User: These are the two chains I'm starting from.
Target, eukaryotic translation initiation factor 5A (eIF5A): MTDSEEHHFESKADAGASKTYPQQAGTVRKNGYIVIKGRPCKVVEVSTSKTGKHGHAKCHFVGIDIFTGKKYDDIVPSSHNCDVPHVNRTDYQLIDISEDGFVSLLTENGNTKDDLRLPTDDSLLTQIKDGFAEGKDLVVSVMSAMGEEQICALKDIGPK
Starting binder, a nanobody: QVQLVESGGGLVQAGDSLRVSCAGSGFGFKYYNMGWFRQAPGKEREFVASIDDDGRTKYADSVRGRFTISRDNAESMMYLQMNSLKPEDTAVYYCAASYDSDTLSSGGFWRVYWGQGTQVTVSS

This is the structural model for those sequences.
Amino acid sequence: MTDSEEHHFESKADAGASKTYPQQAGTVRKNGYIVIKGRPCKVVEVSTSKTGKHGHAKCHFVGIDIFTGKKYDDIVPSSHNCDVPHVNRTDYQLIDISEDGFVSLLTENGNTKDDLRLPTDDSLLTQIKDGFAEGKDLVVSVMSAMGEEQICALKDIGPK
Amino acid sequence: QVQLVESGGGLVQAGDSLRVSCAGSGFGFKYYNMGWFRQAPGKEREFVASIDDDGRTKYADSVRGRFTISRDNAESMMYLQMNSLKPEDTAVYYCAASYDSDTLSSGGFWRVYWGQGTQVTVSS
């Protein structure tokens, strides 16, 4: 086994779904998604240039990594394919917070998902912990793409 | 690391104007949607105004026509000009940044970075 053959994405996508799909670069729009340097990015800028009589248009993408917030950019000929990640947002009811900072989430099938940590964003972290300590019914949103998952939002806080 | 620092809060009288500022650092400021939120004691944080990376603005109904949001991408600054202030505008005002424009305009929390806030107090 070599490092190039050990591929996290395939093991996390064991339901047979590809982690990305190809799309012609010229069709990718702002607020869409694109893979840049192996990272799932939301497109925040698209510009197109056409060069001379050769007519080869190129797309310049600026993307923000949806998990880290880092900026990336790439230039792709408009007729070429780029990779587009499948980005999913799933809501879960928060049922527990462990002492080591893992959360237990209730899935729609009634199973428990317990492999995520509390978010590192201080404001979101504080709102989740405070709401849970107050006994509120919390729904969190989880973003997933390309084998990564993070709690990214606190949704409705039900009546107490 | 994303940092947002508000300034310019203070005590003013009803009818006065005040300008609050937000300095951003540690991120590509011009690519982020920016917004102002406020929280009065005992109330939930509420949306005030937003300005997207294309310069499009949105305002809460309670401030429309009185407040103006703006940004200076070269200086990584966002501003809120508050005119005709009322006692009900008294709150801690928070700067917010997100790459997701729907989150800021809807008052959501999706990947929102927050400042620590600046107090604005409007006396009658």
Where on the target does the binder sit, and what holds it there?

Expert: Residues are numbered sequentially along each chain, so the nanobody numbers are not Kabat positions. The site is mostly strands and loops of the target. It mixes greasy residues such as Val44, Ile64, Ile66 and Met143 with basic ones: Lys30, Lys42, Lys71 and Arg89.

In the starting model, binder CDR1 contributes Tyr31 and Tyr32. CDR2 contributes Asp53 and Asp54, both in salt bridges with the target's Lys30. CDR3 contributes Tyr99, Asp100, which pairs with the target's Lys42 and Arg89, and then Trp110 and Arg111, which sit near the target's Cys152. Poses and rankings alike are computed, not measured, and they may be mistaken. Whether any of these designs really binds is unknown.

User: Take CDR1 first. What does Y31R do?

Expert: Tyr31 packs on the target's Val44, Glu45, Val62 and Lys71, and hydrogen-bonds to Glu45. With arginine there, the modelled interface deteriorates severely, so the template stays as it was. The prediction no longer settles on a placement for residue 31. Arginine could attract Glu45, but it gives up the aromatic ring and brings a positive charge close to Lys71, which probably costs more.

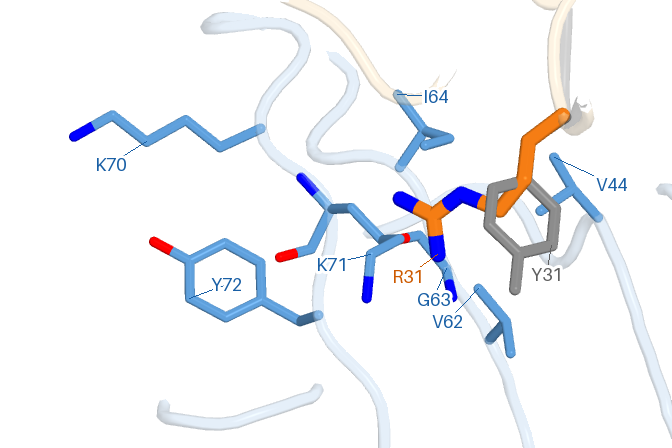
Y31R, with the old side chain in gray, the new one in orange and target residues including Val44, Ile64 and Lys71 in blue, the variant laid onto the earlier design's pose. The close-ups each come from a single predicted structure, whose polar contacts are dashed; some don't hold up in repeat predictions, and the text doesn't count them.

User: Now CDR3. What if Tyr99 loses only its hydroxyl, as in Y99F?

Expert: Tyr99 packs on the target's Lys42, Ile64 and Ile66, and its side chain hydrogen-bonds to the backbone of Ile66. The phenylalanine design ranks lower than the template, which is kept. No reliable position emerges for Phe99. Since the ring is still present, the lost hydroxyl and its hydrogen bond are the likely cause.

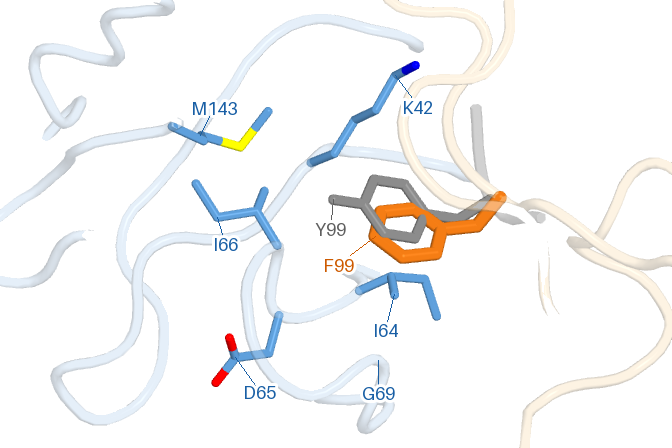
Y99F beside the target's Lys42, Ile64 and Ile66.

User: And a double mutation, Y32L/F109V?

Expert: Tyr32, in CDR1, packs on the target's Ile64, and its side chain hydrogen-bonds to the backbone of Gly69. Phe109, in CDR3, only grazes the target's Ala153 and Leu154. Together the two mutations leave the predicted ranking about level, so the template does not change.

The binder shifts in the model. Leu32 finds no lasting partner, while Val109 packs on the target's Ser141 and Lys155. Tyr99 moves off Lys42 and Ile66 and onto Val44, losing its hydrogen bond. Binder residues Phe27 and Trp110 pick up packing on Lys71 and Lys42, respectively. Gains may offset losses here, but the pair cannot tell us what either mutation does alone.

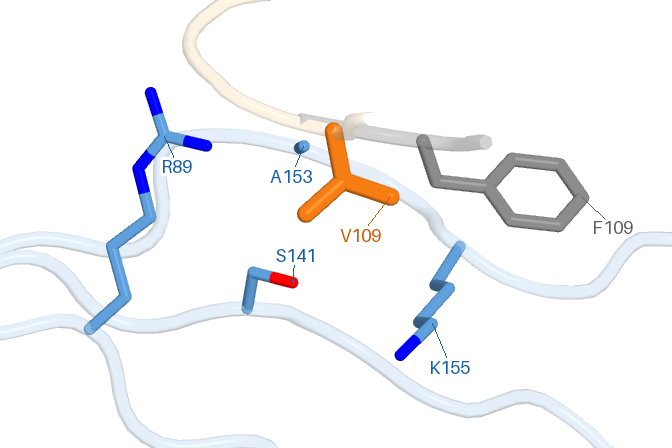
F109V from the double mutation, near the target's Arg89, Ser141, Ala153 and Lys155, with the old binder laid onto the new pose.

User: Back to Tyr99. What about cutting it down to a methyl group with Y99A?

Expert: The same contacts are at stake: packing on the target's Lys42, Ile64 and Ile66, plus the hydrogen bond to the Ile66 backbone. Y99A is predicted to destabilize the complex, and the template carries on unchanged. The model gives Ala99 no dependable placement. Alanine is nonpolar but small, so it probably cannot fill the space the ring occupied, and it has no side-chain group to hydrogen-bond.

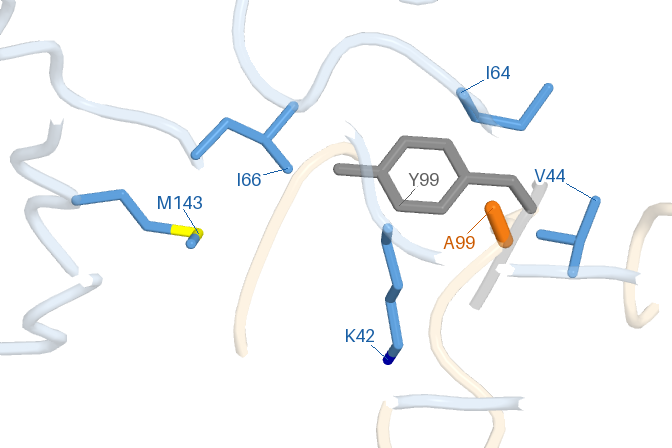
Y99A near the target's Lys42, Val44, Ile64 and Ile66.

User: Would a longer side chain that can hydrogen-bond do the job, as in Y99Q?

Expert: Glutamine could in principle replace the hydrogen bond to the Ile66 backbone, though not the ring that packs on the target's Lys42, Ile64 and Ile66. The modelled interaction becomes much weaker, and the template stands. Where Gln99 would sit is left unresolved. A likely reason is that a polar amide is a poor match for the two isoleucines.

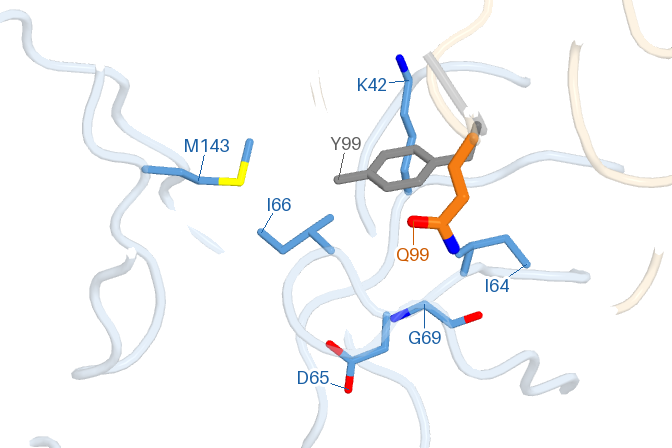
Y99Q laid onto the earlier design's pose, near the target's Lys42, Ile64 and Ile66.

User: Lys42 is right there. Does Y99E exploit it?

Expert: The idea is reasonable on charge alone: the tyrosine already packs on the target's Lys42, and glutamate is acidic. Yet this design ranks far lower than the template and is not carried forward. The prediction shows no trustworthy pose for Glu99, so no salt bridge can be claimed. Placing a charge beside Ile64 and Ile66 probably outweighs any attraction to the lysine.

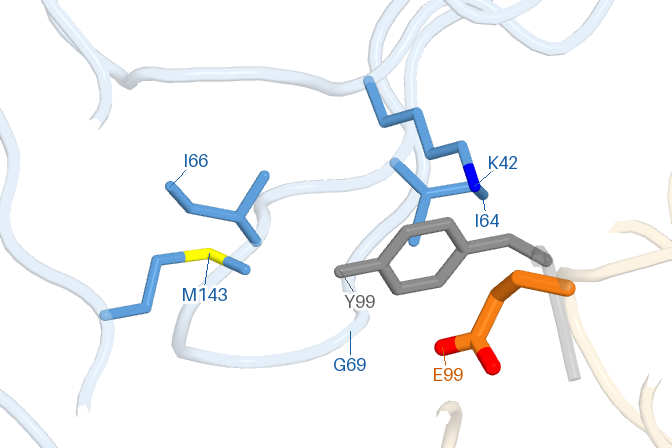
Y99E near the target's Lys42, Ile64 and Ile66.

User: Let's move to CDR2. What happens with D53Y?

Expert: Asp53 forms a salt bridge with the target's Lys30, as its neighbor Asp54 does. Replacing it with tyrosine is predicted to destabilize the complex strongly, so Asp53 remains in the template. Tyr53 has no well-defined place in the model. Tyrosine is bulkier and carries no negative charge, so the lost pairing with Lys30 is a plausible cause, even with Asp54 still present.

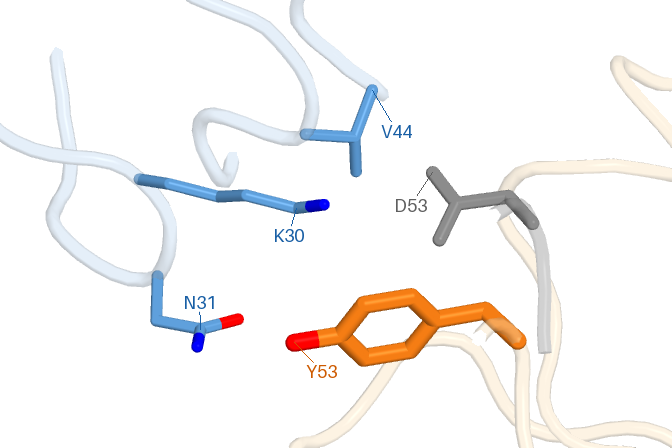
D53Y near the target's Lys30, Asn31 and Val44.

User: Next, a CDR1 residue we haven't discussed: G28D.

Expert: Gly28 makes no steady contact with the target. With aspartate in its place, the modelled interface improves greatly, and G28D becomes part of the template. Asp28 packs on the target's Lys71 and forms a salt bridge with it. The new pairing of opposite charges is the likely reason, at a spot where glycine had no side chain to offer.

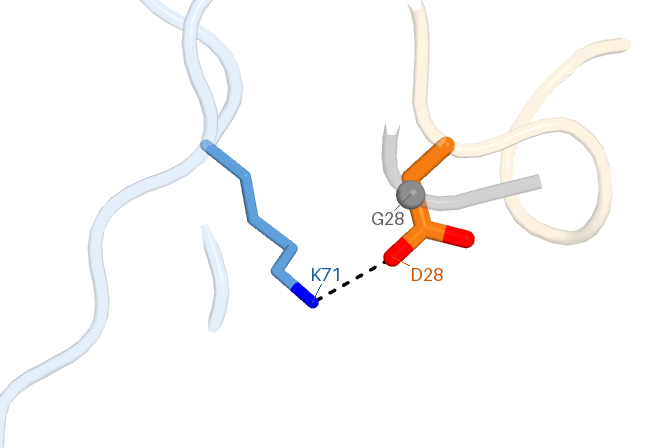
G28D beside the target's Lys71.

User: On that new template, does Y99S work?

Expert: Tyr99 still has its packing on the target's Lys42, Ile64 and Ile66 and its hydrogen bond to the Ile66 backbone. Serine makes the modelled interaction far weaker, and the template keeps its tyrosine. Ser99 touches only Ile64, although binder Arg111 gains packing on the target's Phe67. Serine has a hydroxyl but no ring, and it is probably too small and too polar to cover this greasy patch.

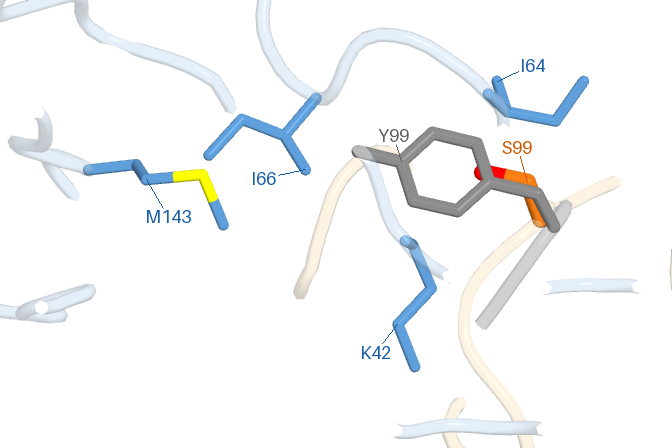
Y99S near the target's Lys42, Ile64, Ile66 and Met143.

User: Then two CDR3 mutations at once, S101D/L104F?

Expert: In the template, Ser101 hydrogen-bonds to the target's Asn31, while Leu104 has no steady contact. This design ranks higher, and both mutations join the template. Asp101 packs on Asn31 and forms a salt bridge with the target's Lys42. Phe104, like the leucine, touches nothing steadily. Elsewhere, binder Arg111 packs on Phe67 and binder Trp114 on Ile157. The added charge pair may well help, but the two mutations were never separated, so neither can take the credit.

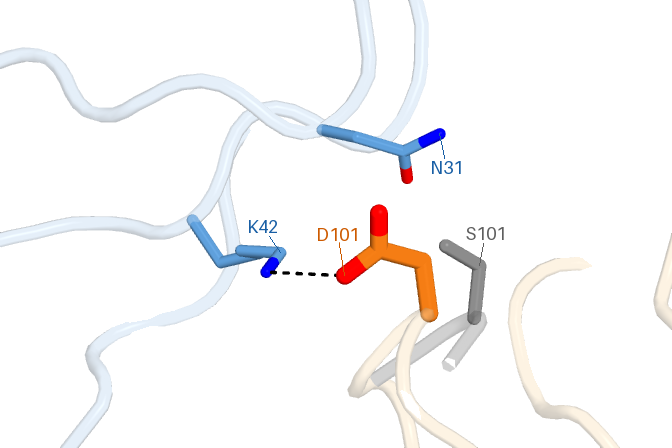
S101D from the double mutation, near the target's Asn31 and Lys42.

User: What about the big ring at position 110, with W110T?

Expert: Trp110, in CDR3, packs on the target's Arg89, Ser141, Val142 and Met143. With threonine, the modelled interface deteriorates, and the template retains its tryptophan. Thr110 makes only marginal contact with the target's Cys152 and Ala153. Binder Phe109 gains packing on Lys155, but binder Arg111 loses a backbone-to-backbone hydrogen bond with Cys152. The small side chain probably leaves much of the tryptophan's surface contact unreplaced.

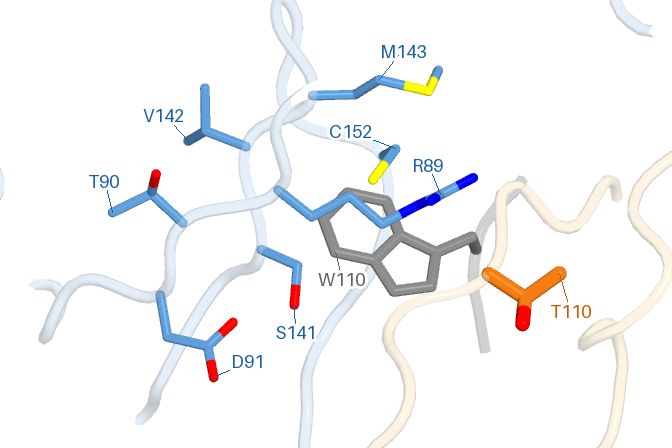
W110T near the target's Arg89, Ser141, Val142, Met143 and Cys152.

User: Arginine was tried at position 31. How about the opposite charge, Y31E?

Expert: Tyr31 still packs on the target's Val44, Glu45, Val62 and Lys71 and hydrogen-bonds to Glu45. Glutamate sends the design far down the predicted ranking, so the template is unchanged. Glu31 gets no clear placement. It could attract Lys71 but would repel Glu45. Since arginine also fared badly, the shared loss of the aromatic ring is the simplest explanation for both.

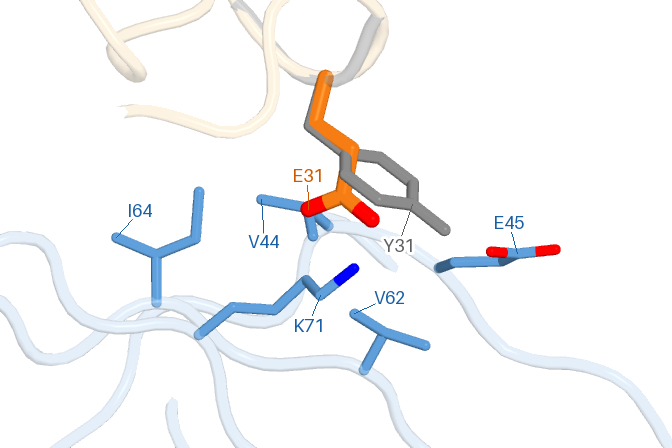
Y31E laid onto the earlier design's pose, near the target's Val44, Glu45, Val62 and Lys71.

User: Could the aspartate and tyrosine trade places, as in Y99D/D101Y?

Expert: That disturbs two sets of contacts: Tyr99 on the target's Lys42, Ile64 and Ile66, and Asp101 with its packing on Asn31 and salt bridge to Lys42. The swap is predicted to destabilize the complex severely, and the template holds. Neither new residue is placed with any certainty. An acid facing the isoleucines is a likely problem, as with Y99E, but the share due to D101Y cannot be separated.

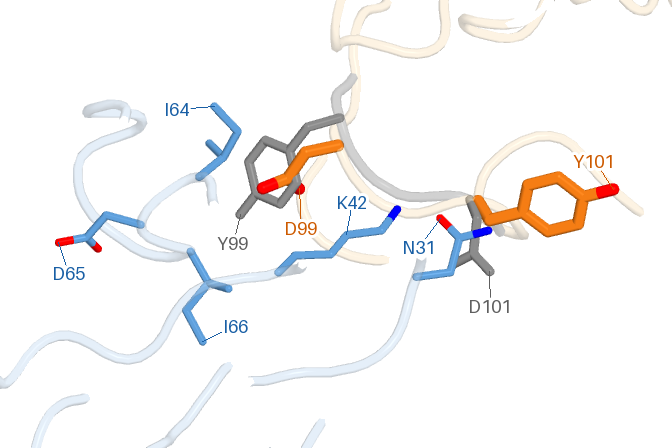
Y99D/D101Y near the target's Asn31, Lys42, Ile64 and Ile66.

User: And Y99E again, this time paired with F109Y?

Expert: Besides the Tyr99 contacts, this changes Phe109, which now packs on the target's Gly158. The modelled interaction weakens drastically, so neither mutation is kept. Both new side chains lack a credible position. Y99E alone did comparably badly on an earlier template, so it may account for the result, which leaves F109Y without a fair test.

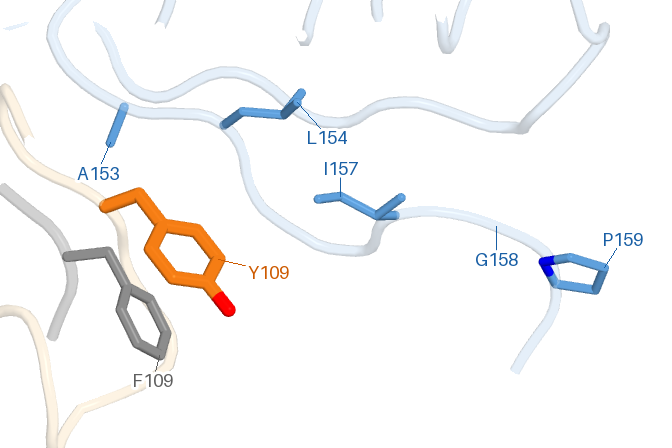
F109Y from the double mutation, near the target's Ala153, Leu154, Gly158 and Pro159.

User: What does T103A change in CDR3?

Expert: Thr103 has no steady contact with the target. The alanine design ranks higher than the template and replaces it. Ala103 touches nothing steadily either, and two contacts even disappear: binder Tyr32 on Ile64 and binder Arg111 on Phe67. The contacts do not explain this gain.

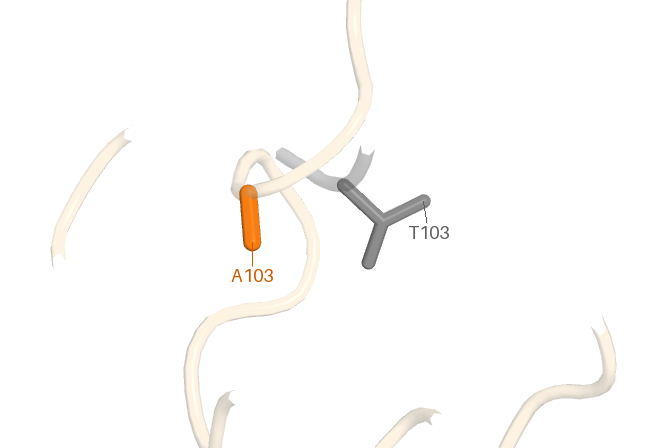
T103A, with no target residue close enough to be drawn.

User: So which design comes out on top, and how does it differ from the start?

Expert: The best is the template as it now stands, with G28D, S101D, T103A and L104F. It ranks far higher than the starting design, and its interface is predicted with confidence.
Best design: QVQLVESGGGLVQAGDSLRVSCAGSGFDFKYYNMGWFRQAPGKEREFVASIDDDGRTKYADSVRGRFTISRDNAESMMYLQMNSLKPEDTAVYYCAASYDDDAFSSGGFWRVYWGQGTQVTVSS

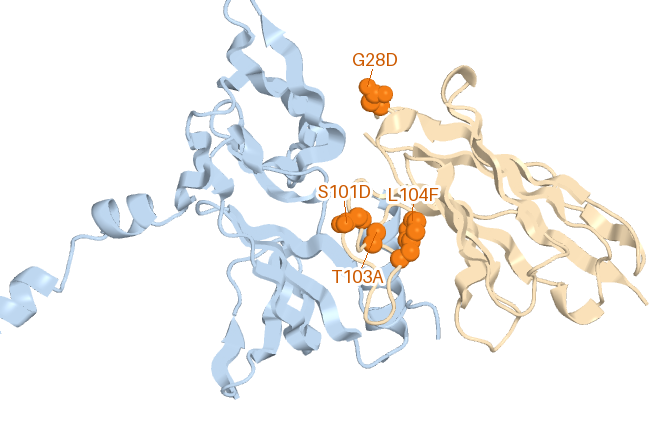
The whole final complex, with the target in pale blue, the binder in pale orange and the side chains that differ from the start as orange spheres.

User: What, then, does this target want from a binder?

Expert: The predictions favor aromatic side chains over the greasy patches and acids facing the basic residues. Position 99 wants tyrosine. Phenylalanine and alanine both rank lower, and glutamine, glutamate and serine much lower, so ring and hydroxyl both seem to matter, and polar replacements are best avoided. Position 31 also favors tyrosine; a charge of either sign does badly. Position 110 favors tryptophan over threonine, the only alternative tried.

Among the acids, Asp28 facing the target's Lys71 has the clearest support, because it was tested alone. Asp53 facing Lys30 looks worth keeping, at least against tyrosine. Asp101 facing Lys42 is promising, but it arrived together with L104F. Asp54 and Asp100 also make salt bridges, and Arg111 hydrogen-bonds to the target, but none of the three was varied, so their importance is inferred from contacts alone.

Acids are not welcome everywhere: near this target's lysines they appear to help only where they do not displace a ring from the greasy surface. Positions 32 and 109 remain open, since they changed only in combinations. Alanine at 103 is favored for reasons the contacts do not show.